The binder covers a patch on a serine kinase from Eubacteriales where helices and neighboring loops present hydrophobic side chains, bordered by lysines. It is an antibody Fv, made of the variable domains VH and VL.

Target sequence, possibly one domain of the kinase: MVEKTVLLGKISDVKEFVKTVSEYGCDVDLISGKYIVDAKSIMGIFSLDLSKPILMRADCAEGDPLLADIDKFIFTAD

Starting design: VH: QVQLQQSGTELVMPGASVKMSCKASGYTSTKVFFHWVKQRPGQGLEWIGSIFLANGLTSHNEKFKGKATLTVDESSSTAYMQLSSLTSEDSAVYFCSRSEDEDFAMDYWGQGTSVTVSS VL: DIVLTQSPAILSVSPGERVSFSCRASQNVGDHLHWYQQRTNESPRLIIKYTSTLESGIPSRFSGSGSGTDFTLSINSVESEDIADYYCQQGLSDPETFGGGTKLELK

Here is the predicted structure of the unmutated complex.
């Protein structure tokens, strides 16, 4: 189980994120407050508050290629 | 049944701006995308940009960035497009459409707004 | 950008004939390819989504097939009301794109 914070600030970011995540078999969730949505569901993601960074949980290993492929969306405050 | 009603024909001078509207009526969810599509006379279809009704999140064709500004009014289920610095190349019919699915299939279309920029 | 190339530009047929429209994508779009009909002086109308799913109210003479980069729209017995321009479209990757269209006309 890997946790990251992602920022999806425009429609094209969400499209690309979902497309990328969907190429992998591991379960990926996005969590915003009490809402948990499947990261492979584009309409579910659009129901979240996308103006701020979103917690991502992936049921995959720390070195999974998925994490490298979504690196552009990963938000790090520092 | 969903209907998209677009604002009327625009006849304008070069350099002006126009703001057109697209109002969804019938049964409408706020979890919808509005799309704007340009068609010049005798030409094909060109995507301008999209906007999500519920939160105003946008995407633009780079070709139209700076030309087209997209907004929505969620309470009235209305999408707007403003075209700025108009030239004769902007003379076209502008369609709005909507989608709800993940592959952005445009299942309802407005009747089109004709824009003519005088020479 | 994903370029959609439609061929031929014009199809001329007699009523009752079978016709096929080709759409080729410059990149793999899976099955995320949609078809629209546009009659003269009308708005486009979605007829098939996801390559092969017929929209409600569209006659069963219309069908779609293909995958990846090579897609076909077919009408198994053309009627006069089918005279229109036909466009393929993808929204999987931005910018969203349409093919250049194929005009169907009667001989």
């Amino acid at each position: 189980m890997v946790e990251k914070t992602v920022l999806l600030g425009k429609i094209s970011d969400v499209k690309e994120f979902v497309k990328t995540v969907s190429e992998y078999g591991c379960d990926v969730d996005l969590i915003s407050g009490k809402y948990i949505v499947d990261a492979k569901s584009i309409m579910g993601i659009f129901s979240l508050d996308l103006s701020k960074p979103i917690l991502m949980r992936a049921d995959c290993a720390e070195g999974d290629p998925l994490l490298a492929d979504i690196d552009k969306f990963i938000f790090t405050a520092d | 049944q969903v209907q998209l009603q677009q604002s009327g024909t625009e006849l304008v001078m070069p350099g002006a701006s126009v703001k057109m509207s697209c109002k969804a009526s019938g049964y409408t969810s706020t979890k919808v995308f509005f799309h704007w599509v340009k068609q010049r006379p005798g030409q094909g279809l060109e995507w301008i940009g999209s906007i999500f009704l519920a939160n105003g999140l946008t995407s633009h064709n780079e070709k139209f960035k700076g030309k087209a500004t997209l907004t929505v009014d969620e309470s009235s289920s209305t999408a707007y497009m403003q075209l700025s610095s108009l030239t004769s190349e902007d003379s076209a019919v502008y369609f709005c459409s909507r989608s709800e699915d993940e592959d952005f299939a445009m299942d309802y279309w407005g009747q089109g707004t004709s824009v003519t920029v005088s020479s | 950008d994903i370029v959609l190339t439609q061929s031929p530009a014009i199809l001329s047929v007699s009523p009752g004939e079978r016709v096929s429209f080709s759409c080729r994508a410059s990149q793999n779009v899976g099955d995320h390819l949609h078809w629209y009909q546009q009659r003269t002086n009308e708005s486009p109308r979605l007829i098939i989504k996801y390559t092969s799913t017929l929209e409600s109210g569209i006659p069963s003479r219309f069908s779609g097939s293909g995958s990846g980069t090579d897609f076909t729209l077919s009408i198994n017995s053309v009627e006069s009301e089918d005279i229109a321009d036909y466009y393929c479209q993808q929204g999987l990757s931005d910018p969203e794109t349409f093919g250049g269209g194929t005009k169907l006309e009667l001989k």

Numbering runs sequentially along each chain. Binder residues carry VH or VL, and residues without a chain label belong to the target. At the start, VH lies over the hydrophobic I11, I42, M43 and F46, while VL D94 and VL E96 form salt bridges with K15.

All structures and outcomes here are computed, not measured. Each candidate is built on, and compared with, the best design so far, called the working design.

## Candidate 1: VH F52P

Q: VH F52, in CDR-H2, rests against target M43 and F46. What happens when it becomes proline?

A: A large loss is predicted, and the binder can no longer be placed reliably on the target. Proline removes the aromatic ring and restricts the backbone, either of which could unsettle the loop.

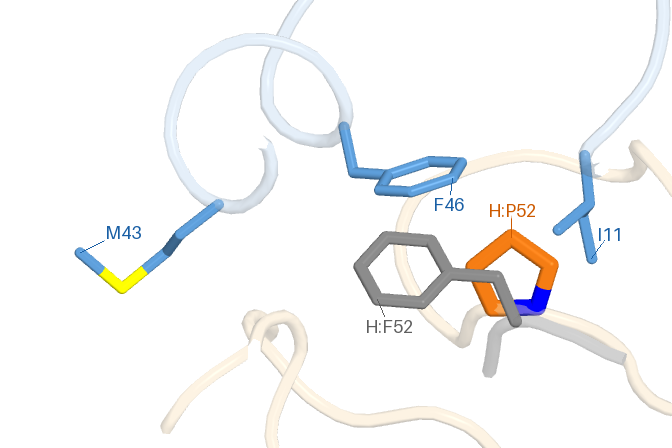
VH F52P, with the old side chain in gray, the new one in orange, and target I11, M43 and F46 in blue. In every panel, a dashed line is a polar contact in that particular model; the text follows the consensus of the predictions, so the two can differ.

## Candidate 2: VH T58D

Q: The backbone of VH T58 hydrogen-bonds to the backbone of target I11. How does aspartate fare here?

A: It outperforms the start in silico and enters the working design. The backbone bond remains, and VH S59 trades its packing against I11 for hydrogen bonds to the backbone of I11 and S12. Those bonds may explain the gain, and the negative charge may also suit nearby K10.

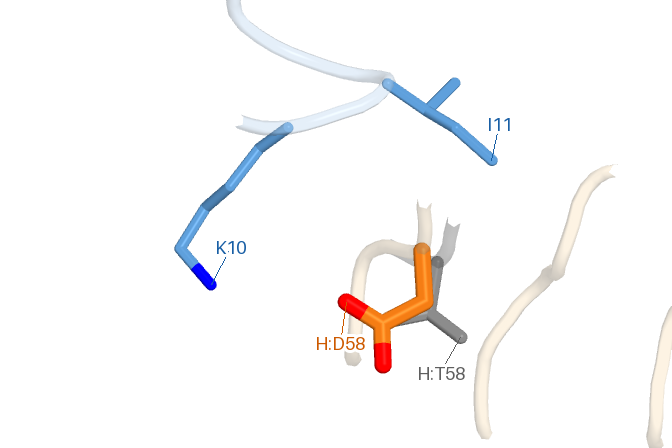
VH T58D with target K10 and I11.

## Candidate 3: VL L92I

Q: VL L92, in CDR-L3, only grazes target K15. Does isoleucine make a difference?

A: The change is predicted to be neutral, so leucine stays. Isoleucine makes the same faint contact, probably too little for its different branching to matter.

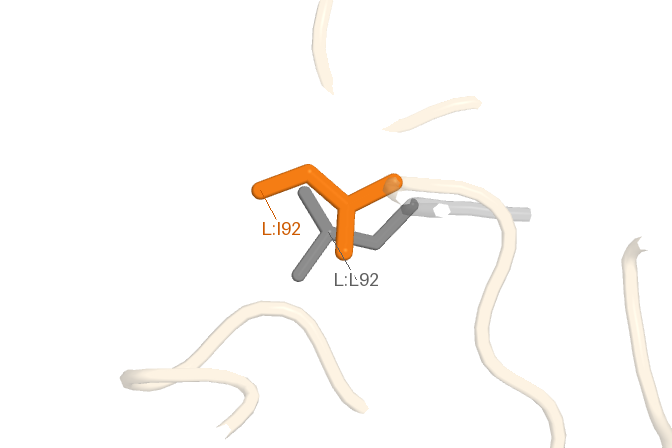
VL L92I, with no target residue close enough to draw.

## Candidate 4: VH S59Y

Q: VH S59 now hydrogen-bonds to the target backbone at I11 and S12. What does tyrosine do in its place?

A: It is predicted to be strongly deleterious, and no dependable binding arrangement emerges. Tyrosine keeps a hydroxyl but carries it on a large ring, which likely cannot fit so near the target backbone.

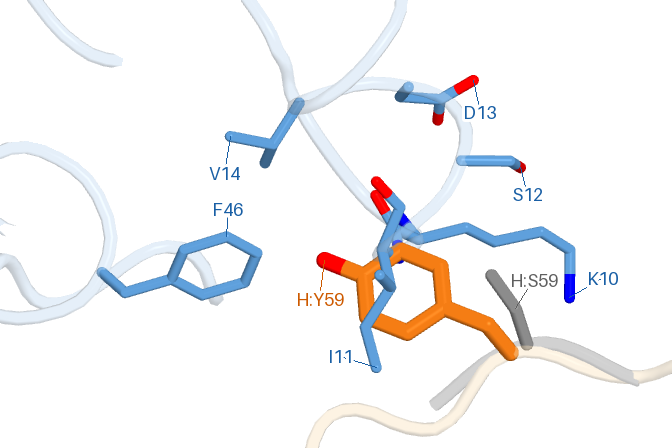
VH S59Y laid onto the earlier design's pose, with target K10, I11, S12, D13, V14 and F46.

## Candidate 5: VH K31M

Q: VH K31, in CDR-H1, just brushes target M43 and S47. How does methionine compare?

A: The result is a predicted gain, and the change is carried forward. VH M31 settles against M43, F46 and S47. A flexible, uncharged side chain plausibly suits this largely hydrophobic surface better than lysine, whose charged tip prefers water.

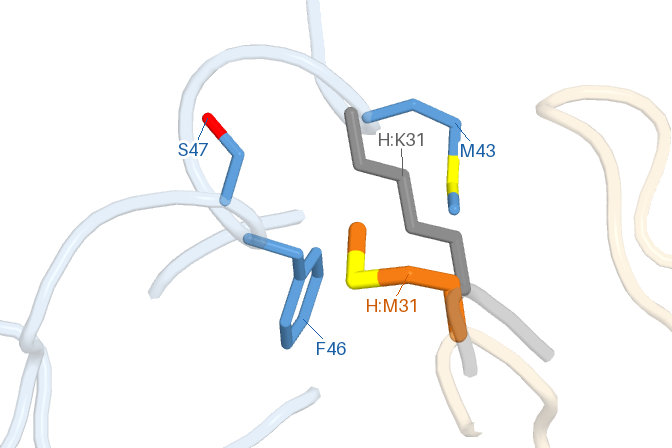
VH K31M with target M43, F46 and S47.

## Candidate 6: VH F52V and VL L92P/S93R

Q: VH F52 lies against target F46, while VL L92 and VL S93 lightly touch K15 and K19, respectively. What follows when they become valine, proline and arginine?

A: The candidate underperforms by a wide margin in silico. VH V52 contacts I11 and F46, VL P92 still grazes K15, VL R93 meets K19, and VH D58 gains a salt bridge with K10. These contacts do not explain the loss. The missing ring, a constrained loop or like charges meeting at K19 could each contribute.

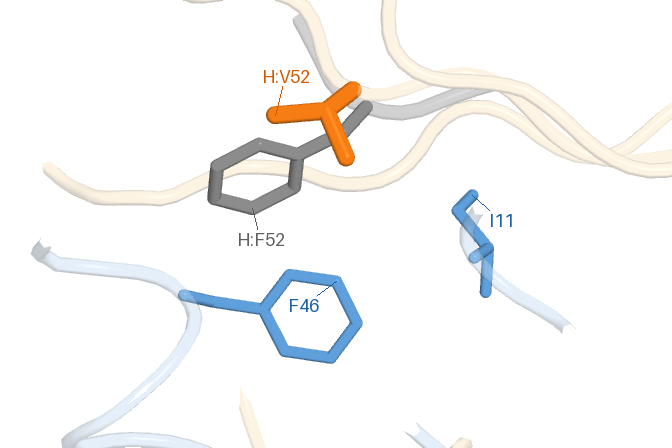
VH F52V with target I11 and F46.

## Candidate 7: VL G91H

Q: VL G91 uses its backbone to hydrogen-bond with target K15. What is the effect of adding a histidine side chain?

A: A loss is predicted. The bond persists and VH F104 gains contact with I11, but VH M31 loses contact with F46. Accommodating the ring may shift how the binder sits.

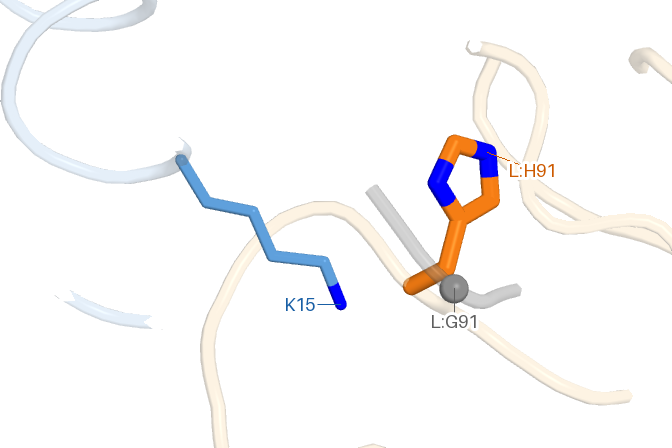
VL G91H with target K15.

## Candidate 8: VH L57I

Q: VH L57, in CDR-H2, sits against target G9, K10 and F46. How does its isomer isoleucine perform?

A: It is predicted to be neutral, leaving the working design unchanged. Isoleucine keeps those contacts and also reaches I11 and L50, so touching more residues is not in itself an improvement.

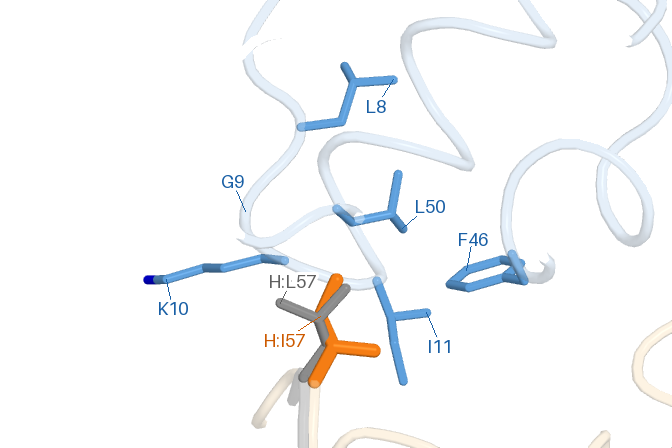
VH L57I with target L8, G9, K10, I11, F46 and L50.

## Candidate 9: VH L57I and VL G91T/S93L

Q: VH L57 contacts target G9, K10 and F46, the VL G91 backbone bonds to K15, and VL S93 hardly reaches K19. What comes of placing isoleucine, threonine and leucine at these respective positions?

A: The combination outperforms the working design in silico, and all three changes are kept. VH I57 again adds I11 and L50, VL T91 retains the backbone bond, and VL L93 lies against E16 and K19. Elsewhere, VL L92 meets K19, VH F104 meets I11, and VH E102 hydrogen-bonds to the I42 backbone.

Since VH L57I alone is neutral, the VL changes probably contribute, although neither is tested by itself. Leucine may help by covering the hydrocarbon stems of E16 and K19.

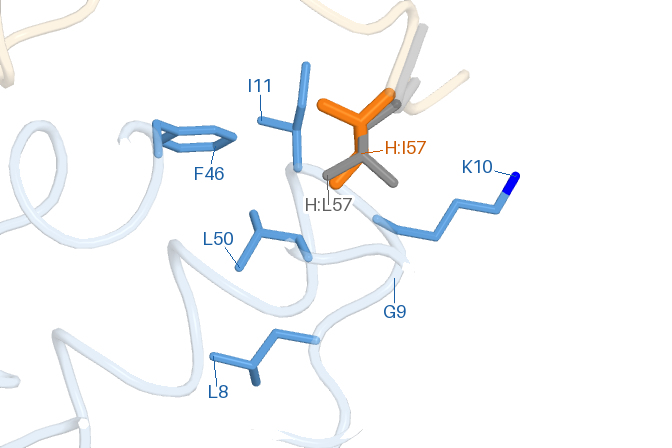
VH L57I in this candidate, with target L8, G9, K10, I11, F46 and L50.

## Candidate 10: VL L92K

Q: VL L92 now leans on target K19. What if it becomes lysine?

A: This change is predicted to be deleterious. VL K92 still contacts K19, but VH M31 loses M43 and VH E102 loses its bond to I42. Repulsion between the lysines may disturb the wider interface.

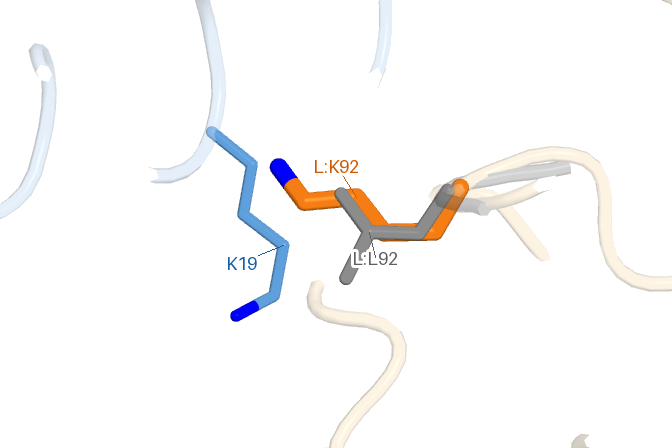
VL L92K with target K19.

## Candidate 11: VL D31R

Q: VL D31, in CDR-L1, has no consistent contact with the target. Does reversing its charge with arginine matter?

A: The candidate performs about the same in silico and is not adopted. Arginine also finds no lasting partner, which probably explains the result, although the bond from VH E102 to I42 is lost.

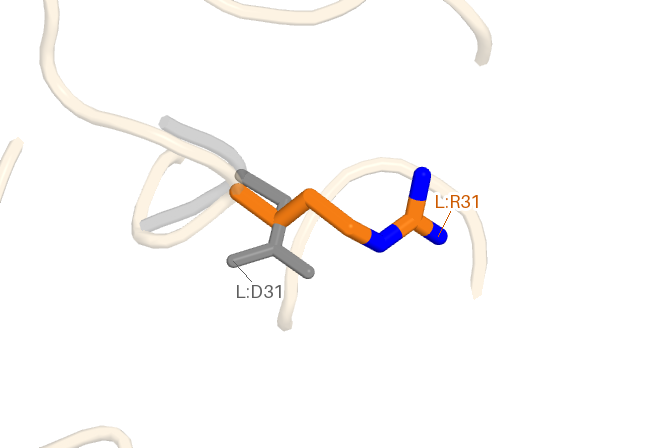
VL D31R, with no target residue near enough to show.

## Candidate 12: VH D101W

Q: VH D101, in CDR-H3, skims target M43. How does tryptophan do there?

A: It brings a large predicted loss. VH W101 presses against M43, while VH M31 and VH F33 lose contact with that residue and VH E102 loses its bond to I42. The bulky ring seems to make its contact by displacing others.

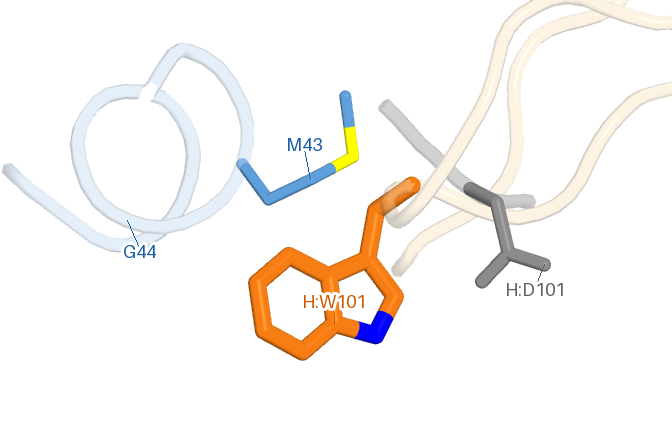
VH D101W, with the old binder laid onto the new pose, beside target M43 and G44.

## Candidate 13: VL T51V

Q: VL T51, in CDR-L2, makes no sustained target contact. What does valine change?

A: The prediction is neutral, and threonine stays. Valine is similar in shape and likewise does not engage the target, so the interface presumably feels little difference.

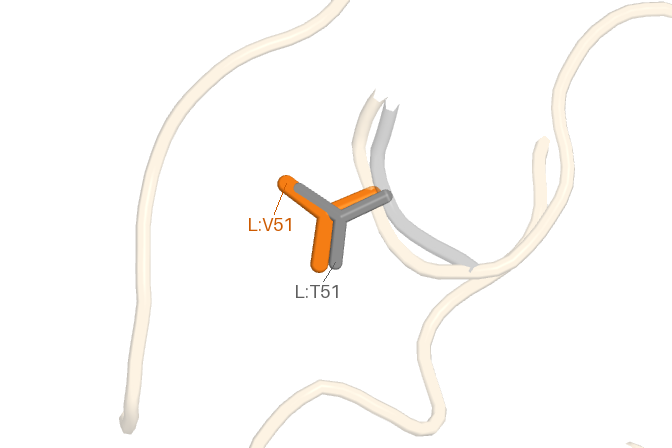
VL T51V, with no target residue within drawing range.

## Candidate 14: VH F104N

Q: VH F104, in CDR-H3, contacts target I11, K15 and I42. What is the outcome with asparagine?

A: The candidate greatly underperforms in silico. VH N104 merely brushes K15, VH E102 loses its bond to I42 and its packing against M43, and VL L93 loses E16. VH F52 gains M43, and VH N55 and VH S59 bond to the backbone of F46 and I11, respectively. These additions apparently cannot replace the ring's hydrophobic packing.

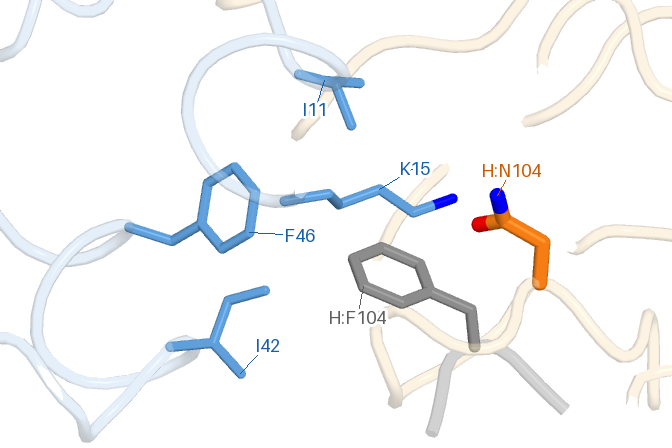
VH F104N with target I11, K15, I42 and F46.

## Candidate 15: VH I57W

Q: VH I57 touches target G9, K10, I11, F46 and L50. How does this site respond to tryptophan?

A: The change is predicted to be strongly deleterious. VH W57 retains only G9 and L50. Although VH S59 gains packing against I11, hydrogen bonds disappear between VH D58 and I11, VL T91 and K15, and VL D94 and S12. The ring is probably too large to let the surfaces close together.

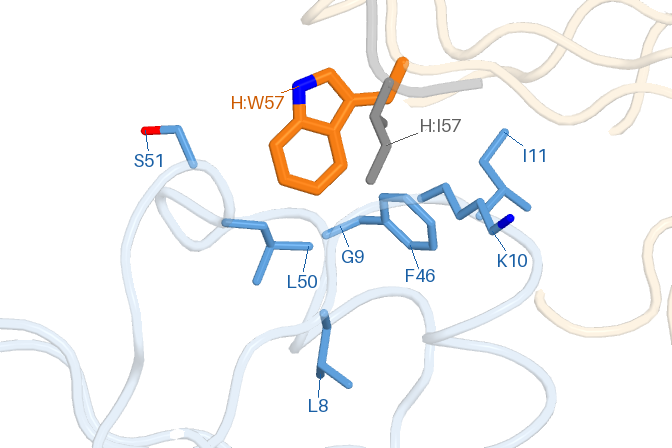
VH I57W with target L8, G9, K10, I11, F46, L50 and S51.

## Candidate 16: VH I57L/E100L/F104W

Q: VH I57 contacts target G9, K10, I11, F46 and L50, VH E100 grazes M43, and VH F104 covers I11, K15 and I42. What happens with leucine at the first two positions and tryptophan at the third?

A: A large loss is predicted. VH L57 gives up L50, but VH L100 still grazes M43 and VH W104 keeps the old ring's partners. So small a difference in contacts does not explain the outcome, and no single change can be blamed.

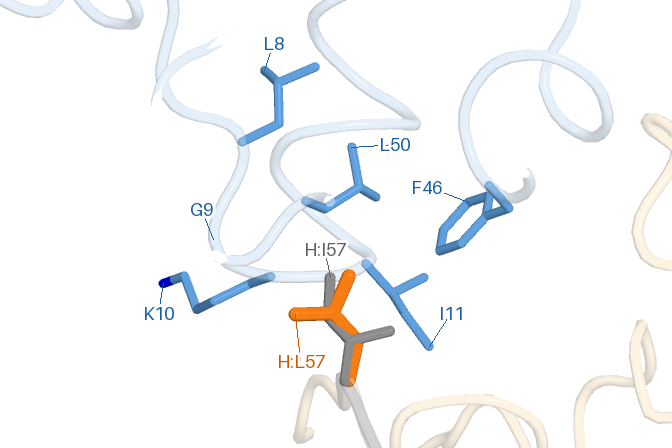
VH I57L with target L8, G9, K10, I11, F46 and L50.

## Candidate 17: VH S50R/E100R/F104L

Q: VH S50 and VH E100 lightly touch target I11 and M43, respectively, while VH F104 rests on I11, K15 and I42. How do two arginines and a leucine fare in their places?

A: They underperform severely in silico, with no trustworthy placement on the target. Added bulk, positive charge near a lysine-bordered patch and removal of the ring are all possible causes that this candidate cannot separate.

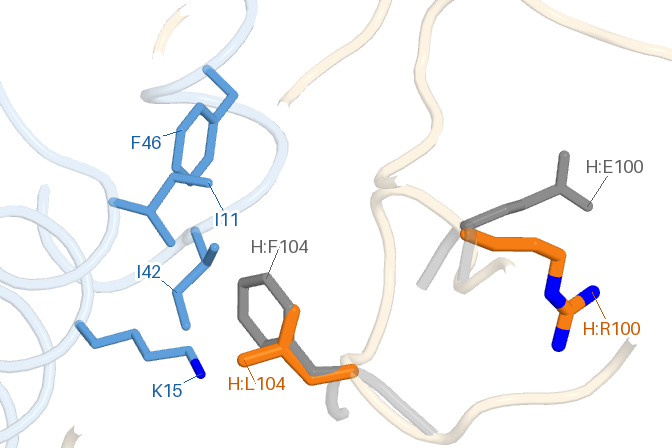
VH E100R/F104L laid onto the earlier design's pose, with target I11, K15, I42 and F46.

## What the predictions favor

The best design overall is candidate 9, which carries VH K31M/L57I/T58D and VL G91T/S93L. It far outperforms the start in silico, and its interface is predicted with confidence.

Final design: VH: QVQLQQSGTELVMPGASVKMSCKASGYTSTMVFFHWVKQRPGQGLEWIGSIFLANGIDSHNEKFKGKATLTVDESSSTAYMQLSSLTSEDSAVYFCSRSEDEDFAMDYWGQGTSVTVSS VL: DIVLTQSPAILSVSPGERVSFSCRASQNVGDHLHWYQQRTNESPRLIIKYTSTLESGIPSRFSGSGSGTDFTLSINSVESEDIADYYCQQTLLDPETFGGGTKLELK

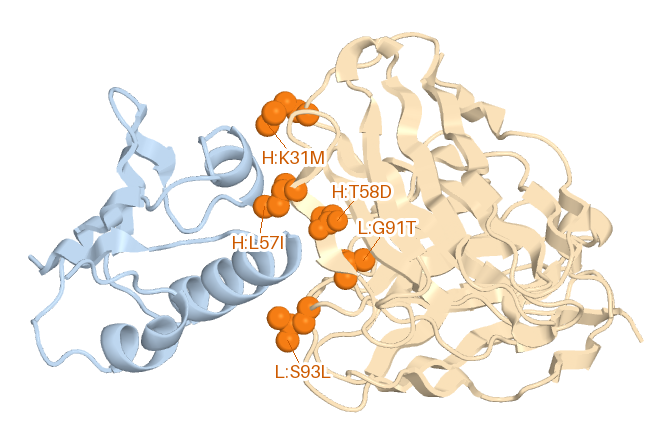
The whole final complex, with the target in pale blue, the binder in pale orange and side chains that differ from the start as orange spheres.

The predictions favor closely fitted hydrophobic cover for target I11, I42, M43 and F46. The rings of VH F33, VH F52 and VH F104 supply much of it, joined by methionine at VH 31, a medium-sized aliphatic residue at VH 57, and packing from VH E102. Beside the target backbone at I11, the preferred residues are aspartate at VH 58 and a small serine at VH 59.

Around target K15, the best model keeps the acidic VL D94 and VL E96, plus a backbone hydrogen bond from VL T91. Leucines at VL 92 and VL 93 extend the covered surface to E16 and K19, although VL T91 and VL L93 are supported only as part of a combination.

The predictions argue against large rings at VH 57, VH 59 and VH 101, histidine at VL 91, and lysine at VL 92 beside target K19. They also favor keeping phenylalanine at VH 52 and VH 104, since every candidate that replaces either one, alone or with other changes, shows a large predicted loss.